# Side-chain requirements for a minibinder against a Chitinibacteraceae thioesterase domain

A binder at this site must cover aromatic and aliphatic side chains while accommodating the charged and polar groups beside them, on a surface built from both helices and loops. The target is a thioesterase domain-containing protein from Chitinibacteraceae, and the binder is a helical miniprotein of 83 residues. All structures and mutational effects described here come from computation, with none measured experimentally.

Target sequence: MTQAWTLWSKAMAEKALPGYFGEVMAWFEGLPQCKTLGLRHVASEAGKVTLELPFQEALIGNPETRVVHGGAVTTLIDTASGTSLFTLLPAPEAIATLDLRIDYLRPAKPDAPIFCTAECYRLTEHIAFTRATAYQDDIAKPVAYAVATFARGTSHGKEA

Starting binder: SEAFKREAKFLLDMMLNYIDSEDMYQLFREILLKRKNKVSGEDAKVVQEQIDLLDEFRKNVDLNDPDSIAYTKEKIAKAIFFN

Folding the sequences together gives this model.
């Protein structure tokens, strides 16, 4: 009884995400730009991914202001947004960022990680739509807010 | 299972679209090895087939030649979906 219930609950959680999601997430974490930034997966559920950008002194773009380089925050947001699609897509497929718009709201504090929670909120046959919030200790005081669109079914290296 | 086989084919096809260096090949191979260790029986054989196809790609490709990359990807993609 208790054992069967535990196995059922675990199976339901696994069905919430595609079985391949772990492999796709490991792929993104292993990309050169993600490895350089130390991006890591924190959490996911259907439609949502949370990633962490740990603090590194190398991320400081301007030593006088000690503000994290905007390119690092952009990469965090784009990666979280793109991987959120793979919590919903029934099979792996190549995707490409069509548009990414970021509103930078607050400078990121040094010596603390930045998190990004991204949500795929609409998925059509050819296009996916995401929104994301980058934050540190308080998601209600975000560092950045973003919306993005992605093309589905792209094939790099294949003929048209 | 049949669903696992279908996922495996699409995952490998997606991986092949992004291999342009030795480092990417090694990353994908490591991912597939870890995947194999998480499954058993017929599913493990499916993942081994993915590894074998990835290795066949690496064996036949010149990563310094974009035409070699494109040709080898097309050849392996046919083997993924038409065996």
């Amino acid at each position: 009884m208790t054992q069967a219930w535990t196995l059922w609950s675990k199976a339901m959680a696994e069905k919430a995400l595609p079985g391949y999601f772990g492999e796709v997430m490991a792929w993104f974490e292993g990309l050169p730009q993600c490895k350089t930034l130390g991006l890591r997966h924190v959490a996911s559920e259907a439609g949502k991914v949370t990633l962490e950008l740990p603090f590194q002194e190398a991320l400081i773009g301007n030593p006088e202001t000690r503000v994290v380089h905007g390119g690092a925050v952009t990469t965090l947001i784009d990666t979280a947004s793109g991987t959120s699609l793979f919590t919903l897509l029934p099979a792996p497929e190549a995707i490409a960022t069509l548009d990414l718009r970021i509103d930078y709201l607050r400078p990121a504090k040094p010596d603390a990680p930045i998190f990004c929670t991204a949500e795929c909120y609409r998925l059509t046959e050819h296009i996916a739509f995401t929104r994301a919030t980058a934050y540190q200790d308080d998601i209600a005081k975000p560092v950045a807010y973003a919306v993005a669109t992605f093309a589905r079914g792209t094939s790099h290296g294949k003929e048209a | 299972s049949e669903a696992f086989k279908r996922e495996a084919k699409f995952l490998l096809d997606m991986m092949l679209n992004y291999i342009d260096s030795e480092d990417m090949y090694q990353l994908f191979r490591e991912i597939l090895l870890k995947r194999k260790n998480k499954v058993s029986g017929e599913d493990a054989k499916v993942v081994q087939e993915q590894i074998d196809l990835l290795d066949e790609f690496r064996k036949n490709v010149d990563l310094n030649d974009p035409d070699s990359i494109a040709y080898t990807k097309e050849k392996i993609a046919k083997a993924i979906f038409f065996n």

Each candidate is made from, and compared with, the running best, initially the starting binder. Residues belong to the binder unless identified as the target's.

## 1. N17→Q

The helix 1 mutation N17→Q is computed to be unfavorable. N17 rests against target S155. Glutamine retains the amide on a longer side chain, but the candidate cannot be placed reliably, leaving the cause unclear.

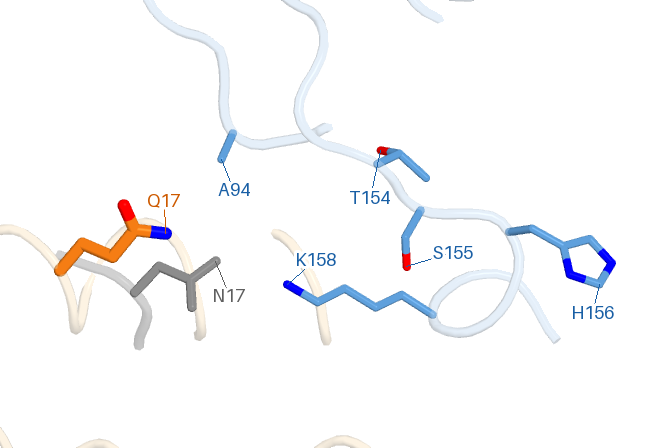
N17→Q near target A94 and S155, with the old side chain gray, the new one orange and target residues blue. Throughout, dashed lines are the polar contacts of just the one model drawn; some don't hold up in repeat predictions, and the text doesn't count them.

## 2. F10→G

F10→G, also in helix 1, is computed to be favorable and gives the new running best. Phenylalanine lies against target A91 and P92, whereas glycine only grazes target P92, and M14 loses its contact with target A94. Since the design improves despite reduced contact, the ring may hinder the helix from settling against this loop.

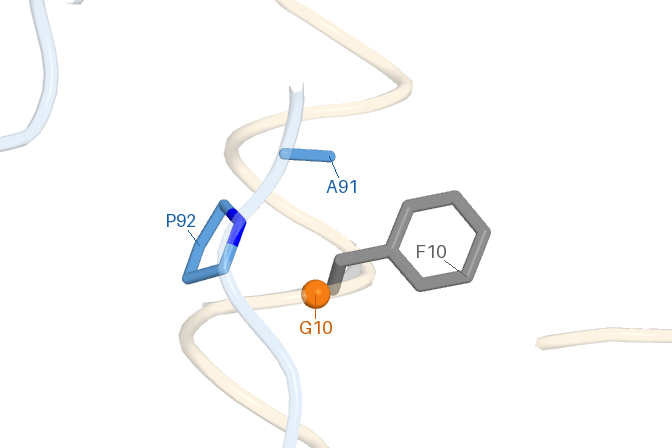
F10→G beside target A91 and P92.

## 3. R6→F, L11→Q and M24→R

Together, R6→F, L11→Q and M24→R are computed to be strongly unfavorable. Beforehand, R6 skims target A91, L11 meets target E23 and P92, and M24 in helix 2 covers target L31. No dependable complex emerges. Polar replacements for L11 and M24 could be costly, but the mutations cannot be separated.

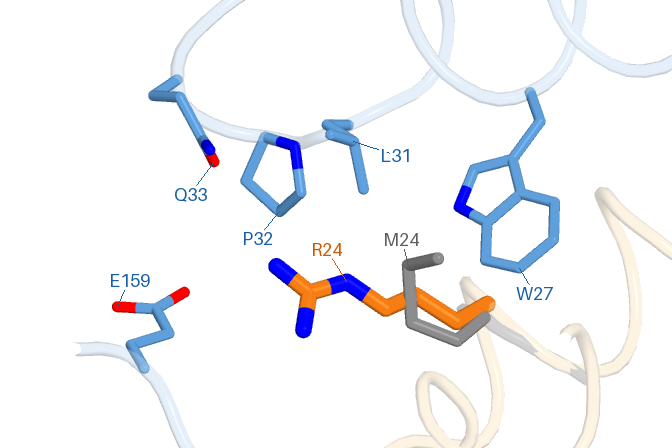
M24→R, superimposed on the earlier design's pose, near target W27, L31 and P32.

## 4. Y18→F and F28→V

The pair Y18→F and F28→V is computed to be favorable, and both are carried forward. Position 18 sheds its hydroxyl yet stays against target W27, which the smaller V28 in helix 2 scarcely reaches. M14 also loses packing with target P92, and M24 with target L31. These losses do not explain the gain, although relief of crowding around the tryptophan is possible.

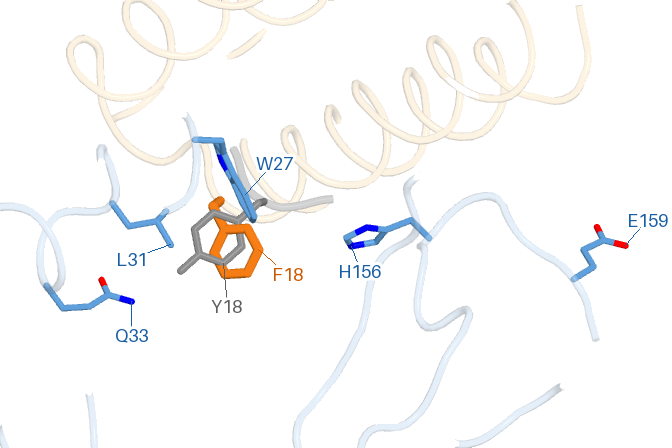
Y18→F beside target W27 and L31.

## 5. G10→M and F82→L

Combining G10→M with F82→L is computed to be highly unfavorable. G10 lies at the edge of target P92, while the loop residue F82 has no consistent target contact. The candidate's placement is uncertain. Renewed bulk at position 10 would fit candidate 2 as an explanation, though F82→L may contribute.

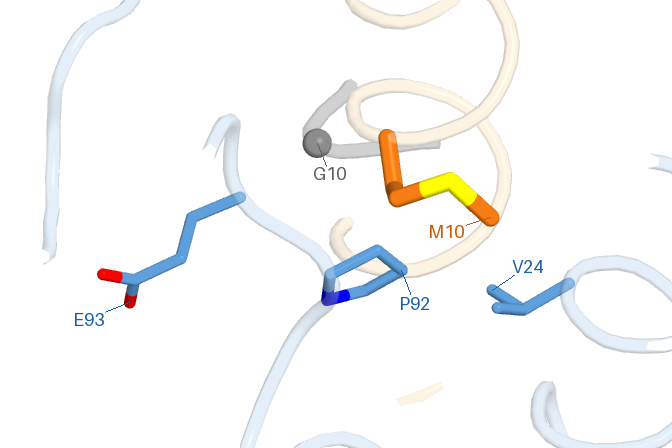
G10→M, overlaid on the earlier design's pose, near target V24, P92 and E93.

## 6. N17→Q

On the present running best, N17→Q is computed to be strongly unfavorable. Asparagine brushes target A94; glutamine additionally reaches target T154, S155 and H156, all marginally. The extra length yields no firm packing, but that does not account for so large a penalty.

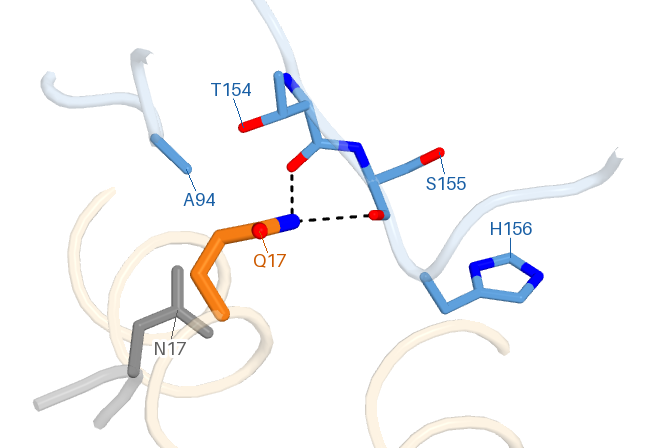
N17→Q near target A94, T154, S155 and H156.

## 7. D13→L, L27→E and A77→E

The candidate bearing D13→L, L27→E and A77→E is computed to be very unfavorable. Leucine cannot maintain the hydrogen bond from D13 to target S155. In helix 2, position 27 exchanges packing against target G30 for a salt bridge with target K35. E77 in helix 4 newly grazes target S155 and H156, and M24 regains target L31. The added contacts apparently fail to offset the losses, perhaps because solvent-exposed salt bridges often contribute little.

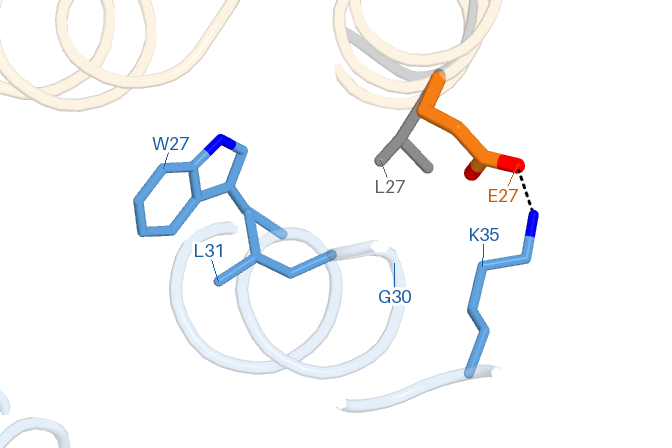
L27→E near target G30 and K35.

## 8. F18→Y

Restoring the hydroxyl through F18→Y is computed to be roughly neutral, so the running best keeps F18. Either ring lies against target W27, suggesting that the hydroxyl matters little here.

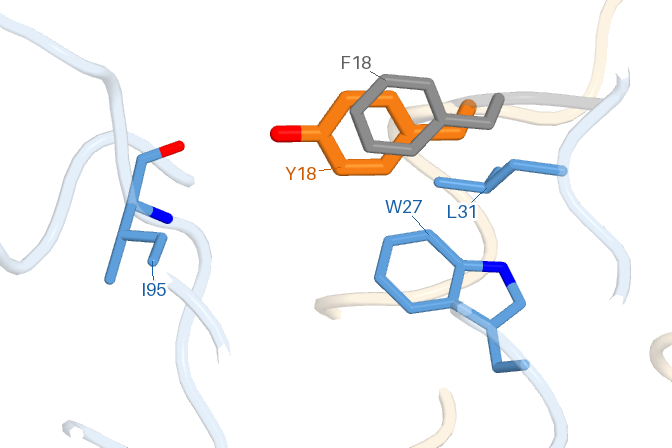
F18→Y near target W27, L31 and I95.

## 9. E7→Q, F18→Y and M24→L

As a set, E7→Q, F18→Y and M24→L are computed to be strongly unfavorable. The original residues contact target Y20, W27 and P32, respectively; their replacements cannot be positioned with confidence. Because F18→Y alone is neutral, suspicion falls on the lost charge at position 7 or the branched side chain at position 24.

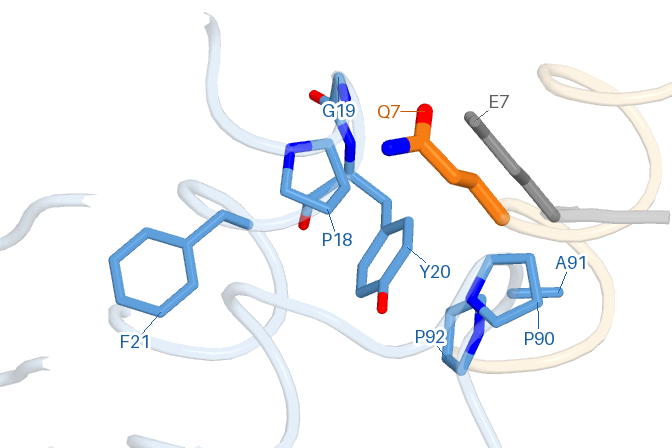
E7→Q, mapped onto the earlier design's pose, near target Y20 and P92.

## 10. L11→V, D13→M and M15→K

Mutating helix 1 with L11→V, D13→M and M15→K is computed to be highly unfavorable, and no reliable arrangement results. The mutations shorten the side chain facing target E23 and P92, remove the hydrogen-bond partner of target S155, and put a charge where methionine meets target W27. Any of these could be responsible.

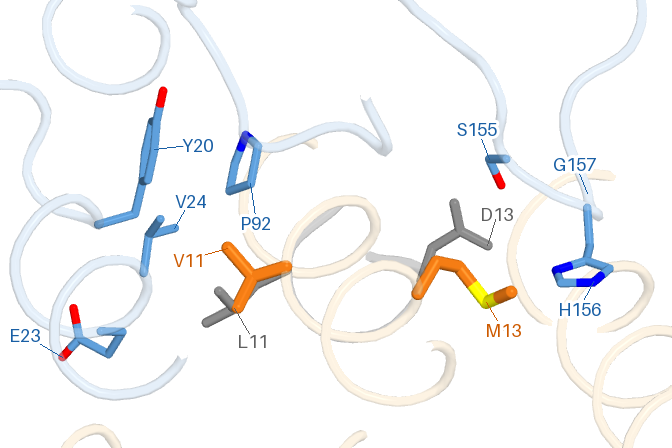
L11→V and D13→M, overlaid on the earlier design's pose, near target E23, P92 and S155.

## 11. N17→S, M24→R and F81→Q

The combination of N17→S, M24→R and F81→Q is computed to be very unfavorable. Position 17 remains peripheral, skimming target A94 and now S155, and neither residue at position 81 steadily engages the target. The clearest difference is that M24 sits against target P32, whereas arginine only brushes target L31, P32 and Q33. A charged group plausibly suits this largely nonpolar patch poorly, although its effect is not isolated.

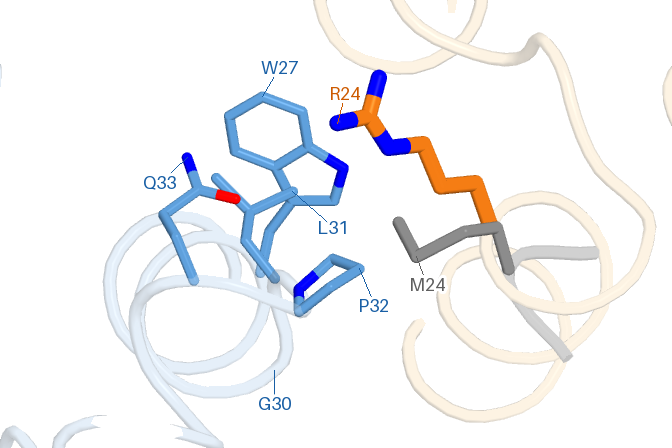
M24→R near target L31, P32 and Q33.

## 12. M14→G, M15→D and N17→D

Jointly, M14→G, M15→D and N17→D are computed to be strongly unfavorable. In the running best, M14 nestles among target V24, W27, F86 and E93, M15 adjoins target W27, and N17 grazes target A94. The candidate has no trustworthy placement, probably because it removes much hydrophobic surface while introducing carboxylates that are costly to bury.

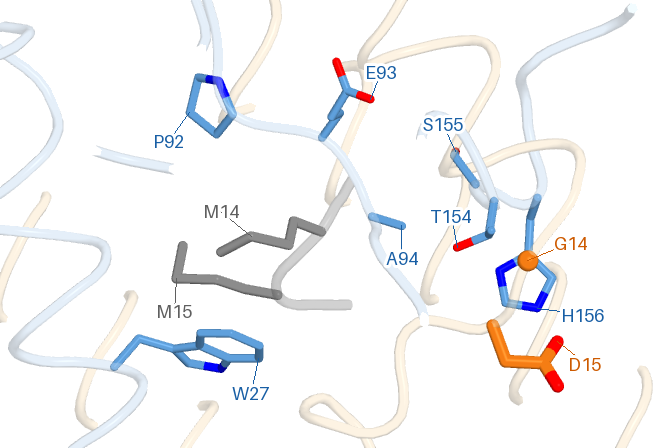
M14→G and M15→D, superimposed on the earlier design's pose, near target W27 and E93.

## 13. I31→V

I31→V in helix 2 is computed to be highly unfavorable. Isoleucine spans target E23, A26 and W27; valine, one carbon smaller, keeps the others but loses target A26. This isolated mutation suggests that reach matters here as well as hydrophobicity.

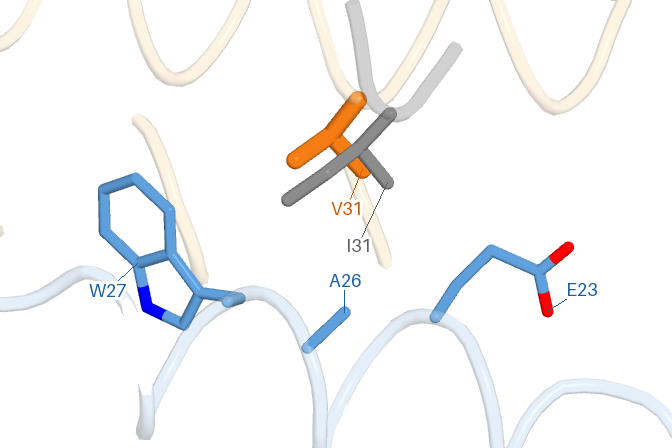
I31→V beside target E23, A26 and W27.

## 14. N17→Q, F18→Y and V28→A

Together, N17→Q, F18→Y and V28→A are computed to be favorable, and all enter the running best. Marginal contacts become packing for Q17 with target A94 and for A28 with target W27, while Y18 extends beyond target W27 to target F28 and L31. Elsewhere, M14 gains target F28, M24 target W27, and E74 target H156.

Alone, N17→Q is unfavorable and F18→Y neutral. Alanine may therefore permit a closer approach that accommodates both, but V28→A is not tested separately.

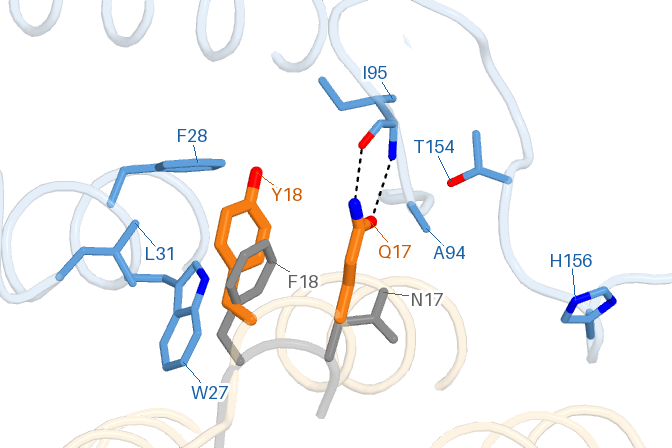
F18→Y and N17→Q near target W27, F28, L31 and A94.

## 15. Y18→M, E74→P and A77→L

The net effect of Y18→M, E74→P and A77→L is computed to be about neutral, leaving the running best unchanged. Methionine retains target W27 and L31 but not target F28. In helix 4, position 74 loses target H156, position 77 its faint contact with target S155 and G157, and F81 target K158. Q17 gains target S155. Either these helix 4 contacts contribute little or other changes compensate.

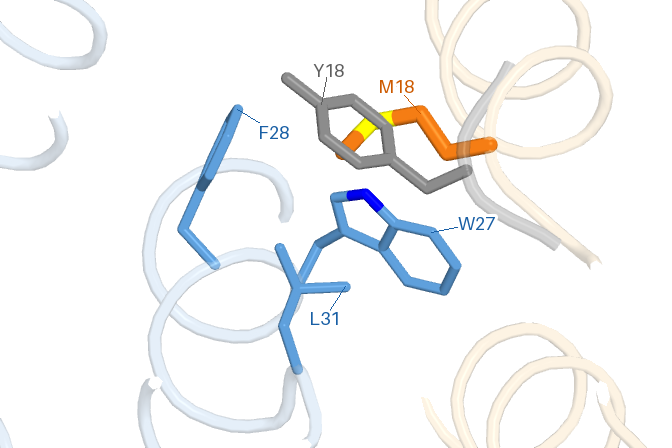
Y18→M beside target W27, F28 and L31.

## 16. G10→N, Q17→V and A77→V

Introducing G10→N, Q17→V and A77→V is computed to be strongly unfavorable. N10 presses against target P92, which glycine only grazes; V17 scarcely reaches target A94, and V77 has no lasting contact. E7 gains target P92, and I80 and F81 gain target A94. However, D13 loses its hydrogen bond to target S155, E74 leaves target H156, and F81 leaves target G157. This pattern suggests a shifted binder, without implicating one mutation.

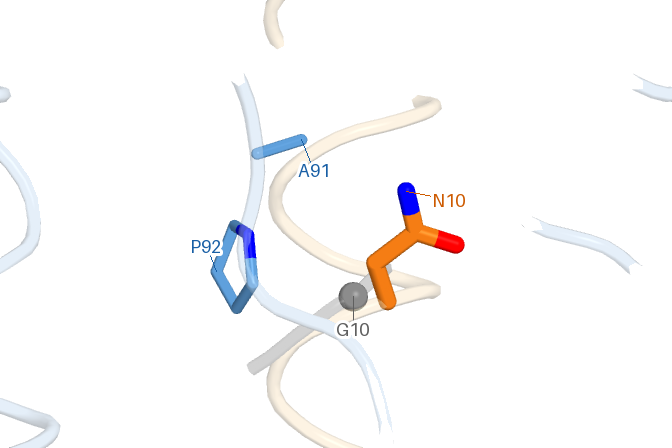
G10→N beside target A91 and P92.

## What the predictions favor

Candidate 14 is the best overall. Carrying F10→G, N17→Q and F28→A relative to the start, it is computed to be far more favorable, with a confidently predicted interface.

Final binder: SEAFKREAKGLLDMMLQYIDSEDMYQLAREILLKRKNKVSGEDAKVVQEQIDLLDEFRKNVDLNDPDSIAYTKEKIAKAIFFN

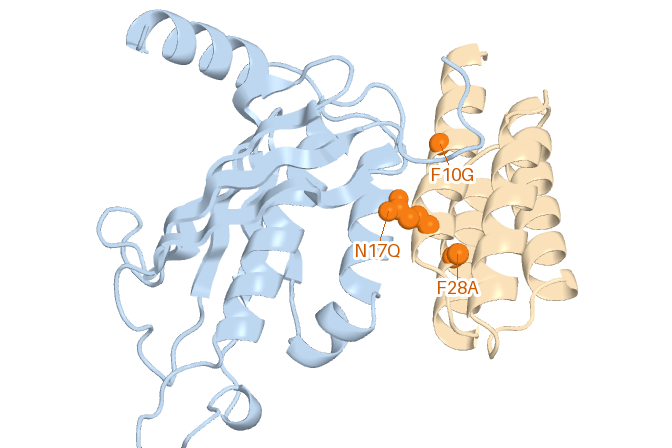
The final complex, with the target pale blue, the binder pale orange and side chains differing from the start as orange spheres.

The predictions favor enclosing target W27 with largely nonpolar side chains from helices 1 and 2: M14, M15, Y18, M24, L27, A28 and I31. M14 reaches onward to target F28 and F86, and position 31 prefers isoleucine to valine. Position 18 accepts tyrosine or phenylalanine and, in one combination, methionine. Small residues appear preferable at positions 10 and 28, while Q17 is favored only in the company of Y18 and A28.

Around this core, E7 meets target Y20, L11 meets target E23 and P92, D13 hydrogen-bonds to target S155, and R35 and K38 form salt bridges with target E23. The predictions argue against enlarging position 10 or shortening I31. Less directly, since the evidence comes from combined mutations, they also disfavor removing M14 or the D13 hydrogen bond, and placing polar or charged side chains at positions 11, 15, 24 and 27.